# Substitutions in a nanobody against a TusA family sulfurtransferase

The surface this nanobody covers spans strands, a helix and loops, and mixes charged side chains with nonpolar ones. It belongs to a TusA family sulfurtransferase from Bacillota.

Target: MREIDARGLSCPEPVMQVNMALKAFPGEELKILVSEAHSYHNVEDLLKDKKIAYEGKELEEHYEIIARP

Starting nanobody: QVQLVESGGGSVQAGGSLRLSCAASGSTVILGTMGWFRQAPGKEREGVAALNAFSGRTYYADSVKGRFTVSLDNAKNTVYLQMNSLKPEDTALYYCAATAIAFTGALSVDDYAYWGQGTQVTVSA

The predicted pose of the binder on its target:
Amino acid sequence: MREIDARGLSCPEPVMQVNMALKAFPGEELKILVSEAHSYHNVEDLLKDKKIAYEGKELEEHYEIIARP
Amino acid sequence: QVQLVESGGGSVQAGGSLRLSCAASGSTVILGTMGWFRQAPGKEREGVAALNAFSGRTYYADSVKGRFTVSLDNAKNTVYLQMNSLKPEDTALYYCAATAIAFTGALSVDDYAYWGQGTQVTVSA
């Protein structure tokens, strides 16, 4: 599992980071950290568009998404 | 593409300090993670320290925690490794590495796309 730390990045950079990781590590599970709700929802939308299974949760200071391509 | 050039290696007595530098040049690619690796003779290249250029978070191998510090000068696209309390087992060829992806704790060789040529660090007993 590879972890992407996109906390502190603003739209659209978190989605761009996830796209780069999906391309670089095809088929590998990704853990994605984002600071803001809109970044979380944008990453969800990307994964839905690519038909990639994922689980997301809100934590105390950030959001976490686990993508299972 | 991105070019990484390490400097600052040399020989030092145990307990001494060295500061390594790695200058990144030659690209418009924004680097998300920069790291330091080392390889001793007959051993595999191992991750030493990493820095997420966006969050500023740093990560270290257990063997160097409290002794080594990684930092970044964004204006110069230069990452540093301050090595204190050096031990003979720190002797190795030290490599700078970088990637556009903003990783958490990227201490695996496979995490990095760009590599420097390495700088030798030798620590005498």

All structures and binding changes here are computational predictions, not experimental observations. Residues are numbered sequentially along each chain, without an antibody numbering scheme. Every substitution is made in the template, meaning the best nanobody so far. Its positions 52 to 57 lie in the binding loop CDR2, and 100 to 111 in CDR3.

## Ile101 to Trp

Ile101 rests against Met20 on the target's helix. What does a bulky aromatic side chain do here?

Result: Predicted affinity falls sharply, and no reliable bound arrangement emerges. Tryptophan is probably too large for the space.

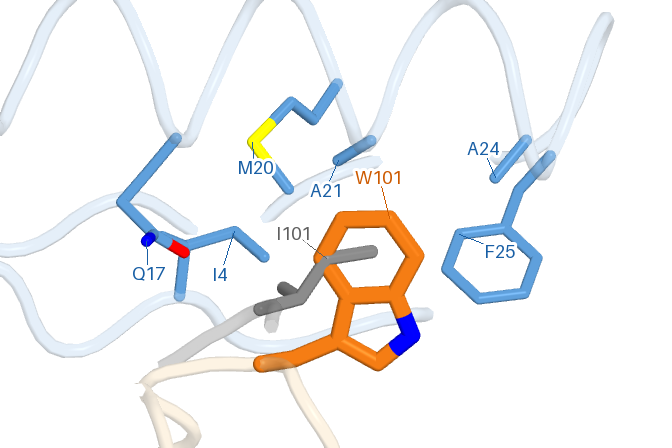
Ile101 to Trp, with the old side chain gray, the new one orange, and target residues including Met20, Ala21 and Phe25 blue. Only one of the repeated predictions is pictured each time, with dashes for its possible hydrogen bonds; the discussion ignores those that don't recur across predictions.

## Phe103 to Thr

Phe103 lies against the target's Arg2, Ile4 and Phe25. How does small, polar threonine compare?

Result: The mutant is predicted to bind much more weakly, and its placement is uncertain. Losing nonpolar contact is a likely cause.

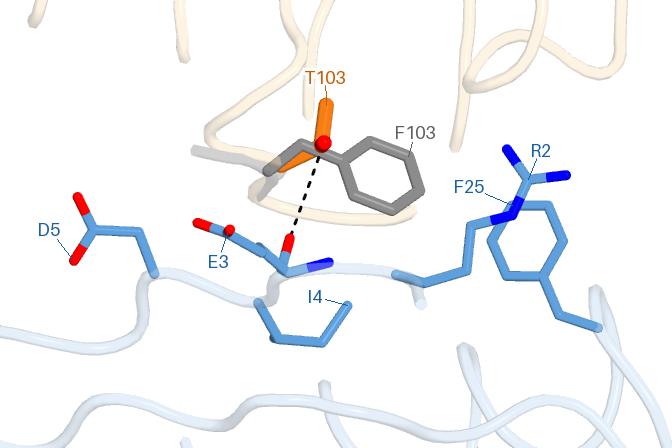
Phe103 to Thr, near target Arg2, Ile4 and Phe25.

## Phe103 to Leu

Leucine is nonpolar but has no ring. Can it replace Phe103 against the same three target residues?

Result: Predicted affinity rises, and this mutant becomes the template. Leu103 touches target Phe25, and the binder's Ile101 now does too. A smaller hydrophobic side chain may let the loop settle more snugly.

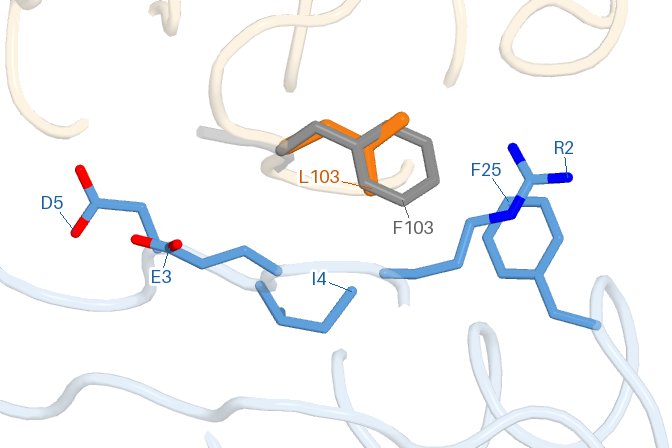
Phe103 to Leu, near target Arg2, Ile4 and Phe25.

## Phe54 to Val and Asp111 to Gln

Phe54 touches target Leu9, while Asp111 forms a salt bridge with target Arg2. What follows from shrinking one and neutralizing the other?

Result: Predicted binding is far weaker, with no dependable model of the complex. Either contact could matter, and the pair cannot separate them.

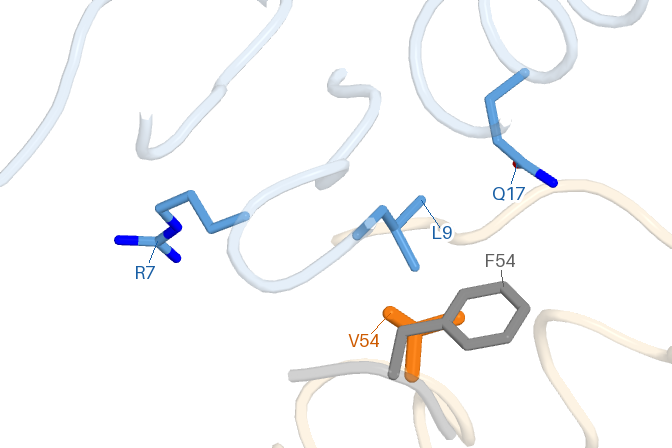
Phe54 to Val, near target Arg7, Leu9 and Gln17.

## Ala100 to Gly

Ala100 touches target Met20, and its backbone hydrogen-bonds to target Gln17. Does its methyl group matter?

Result: Predicted affinity falls steeply, and the nanobody has no clear position on the target. Glycine may both remove a contact and loosen the loop.

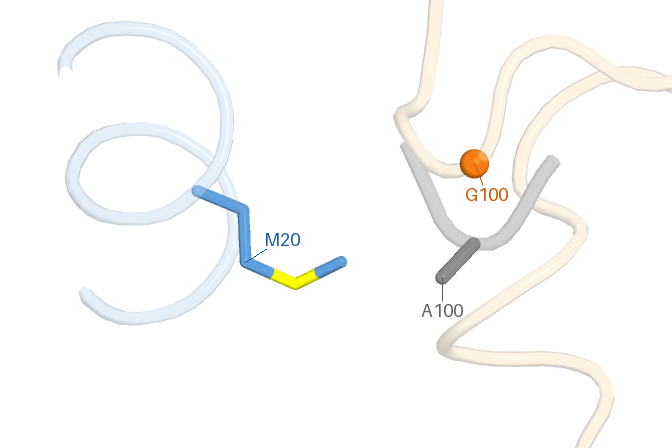
Ala100 to Gly, beside target Met20.

## Ile101 to Pro and Thr104 to Ser

Ile101 now meets target Met20, Ala21 and Phe25. Thr104 touches target Glu3 and Asp5, pairing backbones with Glu3. How do proline and serine fare?

Result: The pair is predicted to bind far more weakly, and its contacts cannot be trusted. Proline may distort the loop, though serine could also contribute.

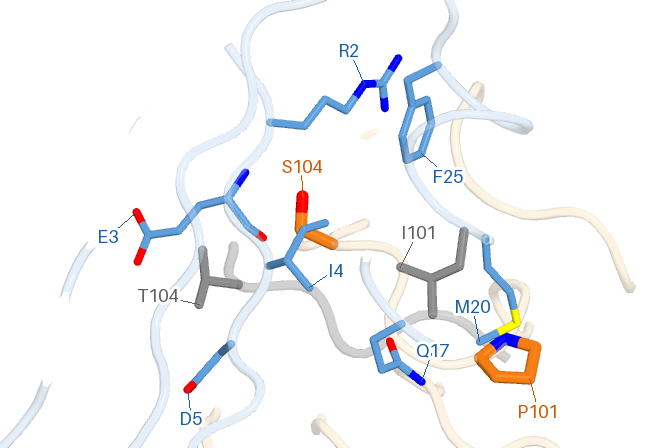
Ile101 to Pro and Thr104 to Ser, overlaid on the template's pose near target Glu3, Asp5, Met20 and Phe25.

## Leu103 to Gln

Leu103 sits against target Phe25. What happens with a polar side chain of similar size?

Result: Predicted affinity drops greatly, leaving no convincing complex. Together with the threonine mutant, this suggests that the position needs hydrophobic character.

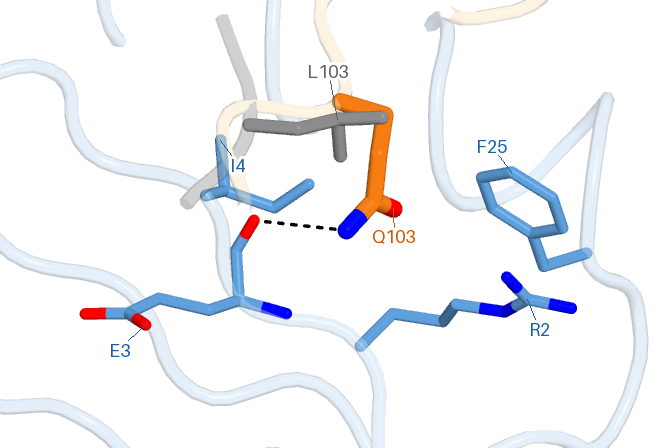
Leu103 to Gln, near target Ile4 and Phe25.

## Phe54 to Arg and Thr104 to Val

Phe54 contacts target Leu9, and Thr104 lies along target Glu3 and Asp5. What comes of adding a charge at one and removing a hydroxyl at the other?

Result: The mutant is predicted to bind more tightly, and both substitutions enter the template. Arg54 still touches Leu9 and adds a salt bridge to target Glu13, while Val104 keeps threonine's contacts. The bridge is a plausible reason, but neither substitution is tested alone.

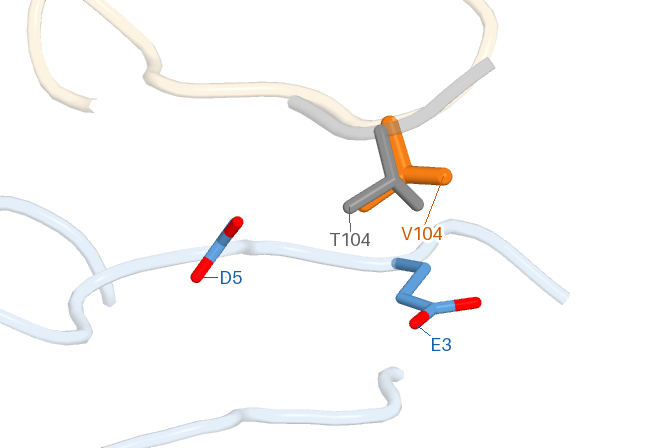
Thr104 to Val, beside target Glu3 and Asp5.

## Arg57 to Thr

Arg57 makes a salt bridge with target Asp5 but sits near the positive target Arg7. Which way does a neutral residue tip the balance?

Result: Predicted affinity is about unchanged, so the template keeps arginine. Thr57 makes no lasting target contact; lost attraction and relieved repulsion may cancel.

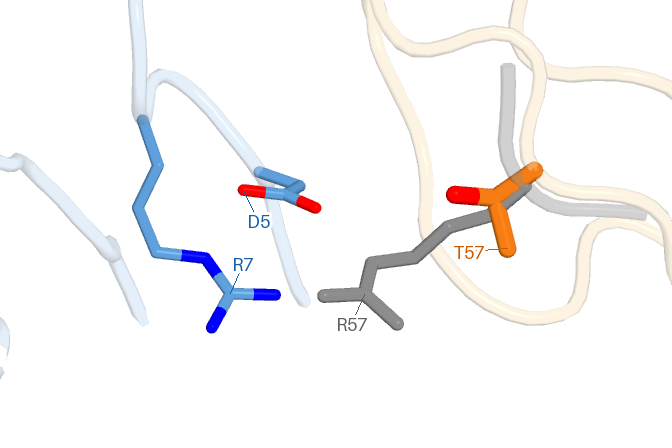
Arg57 to Thr, near target Asp5 and Arg7.

## Ala100 to Ile

Ala100 contacts target Met20 and Gln17. What does more nonpolar bulk do?

Result: Predicted binding stays about level, and alanine remains. Ile100 keeps the same contacts, and the binder's Asp110 gains a backbone hydrogen bond to target Arg2. The extra bulk seems tolerated without adding much.

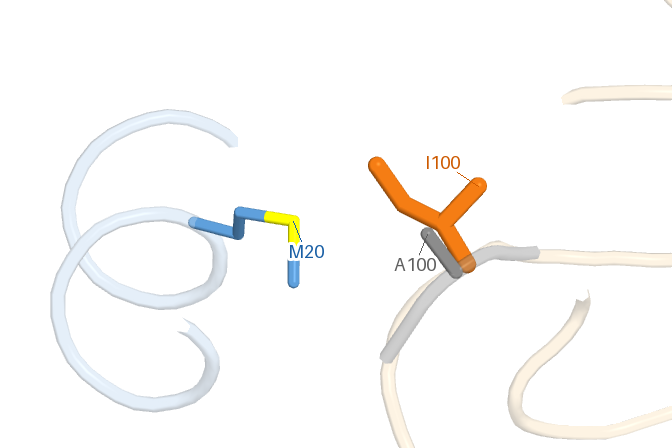
Ala100 to Ile, beside target Met20.

## Ala100 to Val and Val104 to Asn

Ala100 still meets target Met20 and Gln17, while Val104 rests on target Glu3 and Asp5. How do a branched side chain and an amide perform together?

Result: Predicted affinity rises, and both are carried forward. Both retain the earlier contacts, and Asn104 adds hydrogen bonds to Glu3 and Asp5. An amide donor suits these acidic residues and may explain the gain, although Val100 could share the credit.

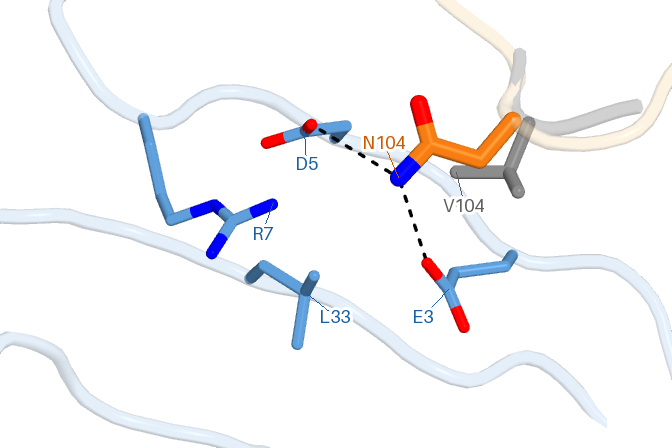
Val104 to Asn, near target Glu3, Asp5, Arg7 and Leu33.

## Ala102 to Ile

Ala102 uses its backbone to hydrogen-bond with target Gln17 and the backbone of target Asp5. Is there room for a larger side chain?

Result: Tighter binding is predicted, making this the template. Ile102 preserves both bonds and fits against target Asp5, Leu9 and Gln17, probably filling space that alanine leaves empty. The binder's Asn52 also picks up a hydrogen bond to Asp5.

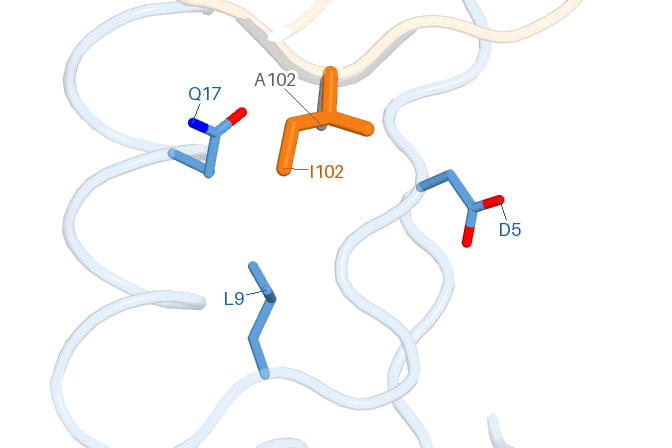
Ala102 to Ile, among target Asp5, Leu9 and Gln17.

## Ile101 to Val and Asn104 to Glu

Ile101 touches target Met20, Ala21 and Phe25, and Asn104 hydrogen-bonds to target Glu3 and Asp5. What if the first is shortened and the second made acidic?

Result: Predicted affinity falls a long way. Val101 keeps those contacts and adds target Ile4. Glu104 retains backbone pairing with Glu3 but loses the other hydrogen bonds and brings negative charge near Asp5. That repulsion is a likely cause, though valine's effect is not isolated.

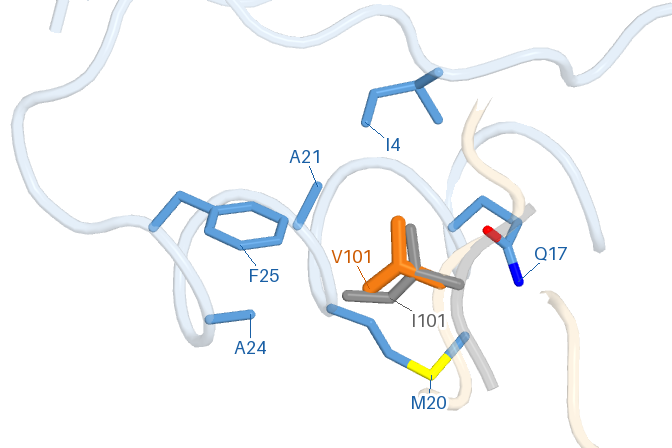
Ile101 to Val, near target Ile4, Met20, Ala21 and Phe25.

## Asp110 to Asn

Asp110 only grazes target Arg2 and Phe25. Does its charge count?

Result: The mutant is predicted to bind about as tightly, and the template stands. Asn110 is equally peripheral, which probably explains the similar outcome.

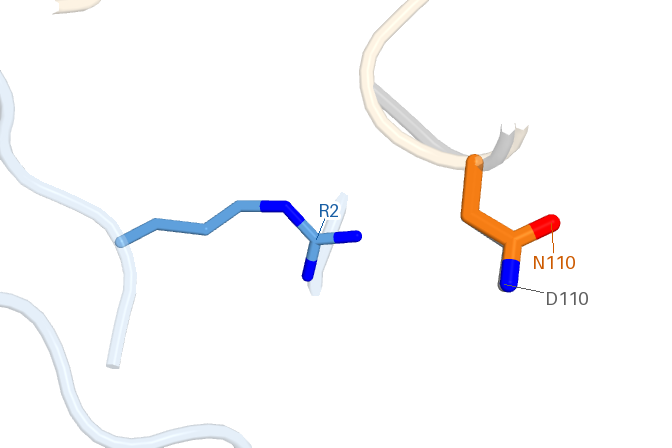
Asp110 to Asn, near target Arg2.

## Asn52 to Tyr and Leu103 to Val

Asn52 hydrogen-bonds to target Asp5, and Leu103 now contacts target Ile4 and Phe25. What happens when one grows and the other shrinks?

Result: Much weaker binding is predicted, without a credible bound structure. Tyrosine may crowd Asp5, valine may fall short of its nonpolar partners, or both.

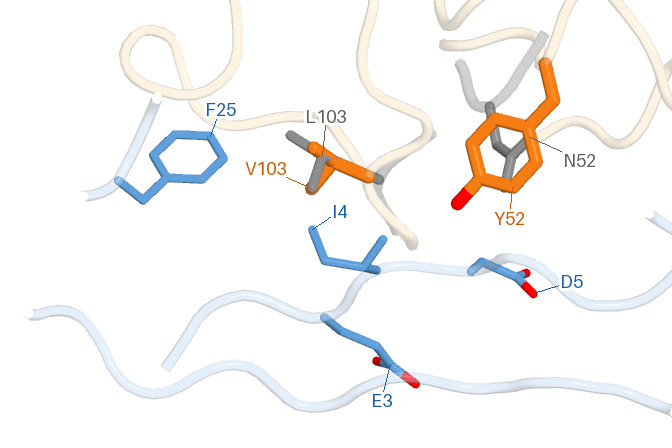
Asn52 to Tyr and Leu103 to Val, near target Ile4, Asp5 and Phe25.

## Ser55 to Lys and Ile101 to Arg

Ser55 now only brushes target Asp5, while Ile101 lies against target Met20, Ala21 and Phe25. How are two positive charges received?

Result: Predicted affinity falls heavily, and no well-defined complex forms in the model. Arginine probably suits the nonpolar patch poorly, but lysine's share is unknown.

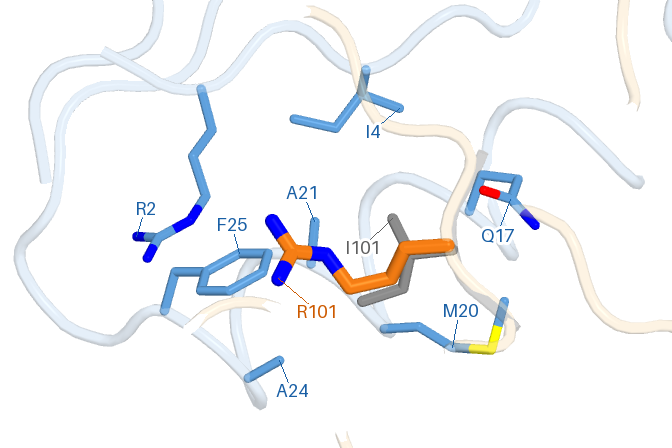
Ile101 to Arg, overlaid on the template's pose near target Met20, Ala21 and Phe25.

## What this target wants from a binder

The best design is the template produced by Ala102 to Ile: QVQLVESGGGSVQAGGSLRLSCAASGSTVILGTMGWFRQAPGKEREGVAALNARSGRTYYADSVKGRFTVSLDNAKNTVYLQMNSLKPEDTALYYCAATVIILNGALSVDDYAYWGQGTQVTVSA

It differs from the start by Arg54, Val100, Ile102, Leu103 and Asn104, and is predicted to bind far more tightly, with a confidently modelled interface.

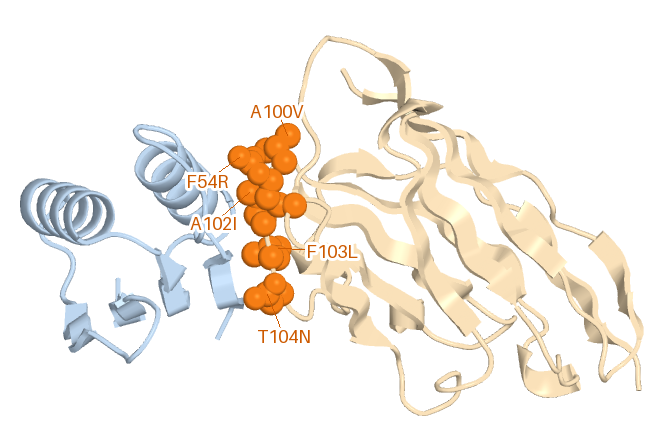
The final complex, with the target pale blue, the binder pale orange, and side chains that differ from the start as orange spheres.

The predictions favor an interface carried by binder positions 100 to 104, whose backbone hydrogen-bonds to target Glu3, Asp5 and Gln17. They favor at least a methyl group at 100, isoleucine at 101 and leucine at 103 for the nonpolar patch around target Met20 and Phe25, and isoleucine at 102 reaching target Leu9. At 104, asparagine appears to suit the acidic strand, though that evidence comes from paired substitutions.

Around this core, the favored design pairs binder Asn52 with target Asp5, binder Arg54 with target Glu13, and binder Asp111 with target Arg2. Binder positions 57 and 110 tolerate the neutral replacements tried. The predictions disfavor glycine at 100, tryptophan at 101 and polar residues at 103. Less certainly, they also argue against proline or positive charge at 101 and negative charge at 104.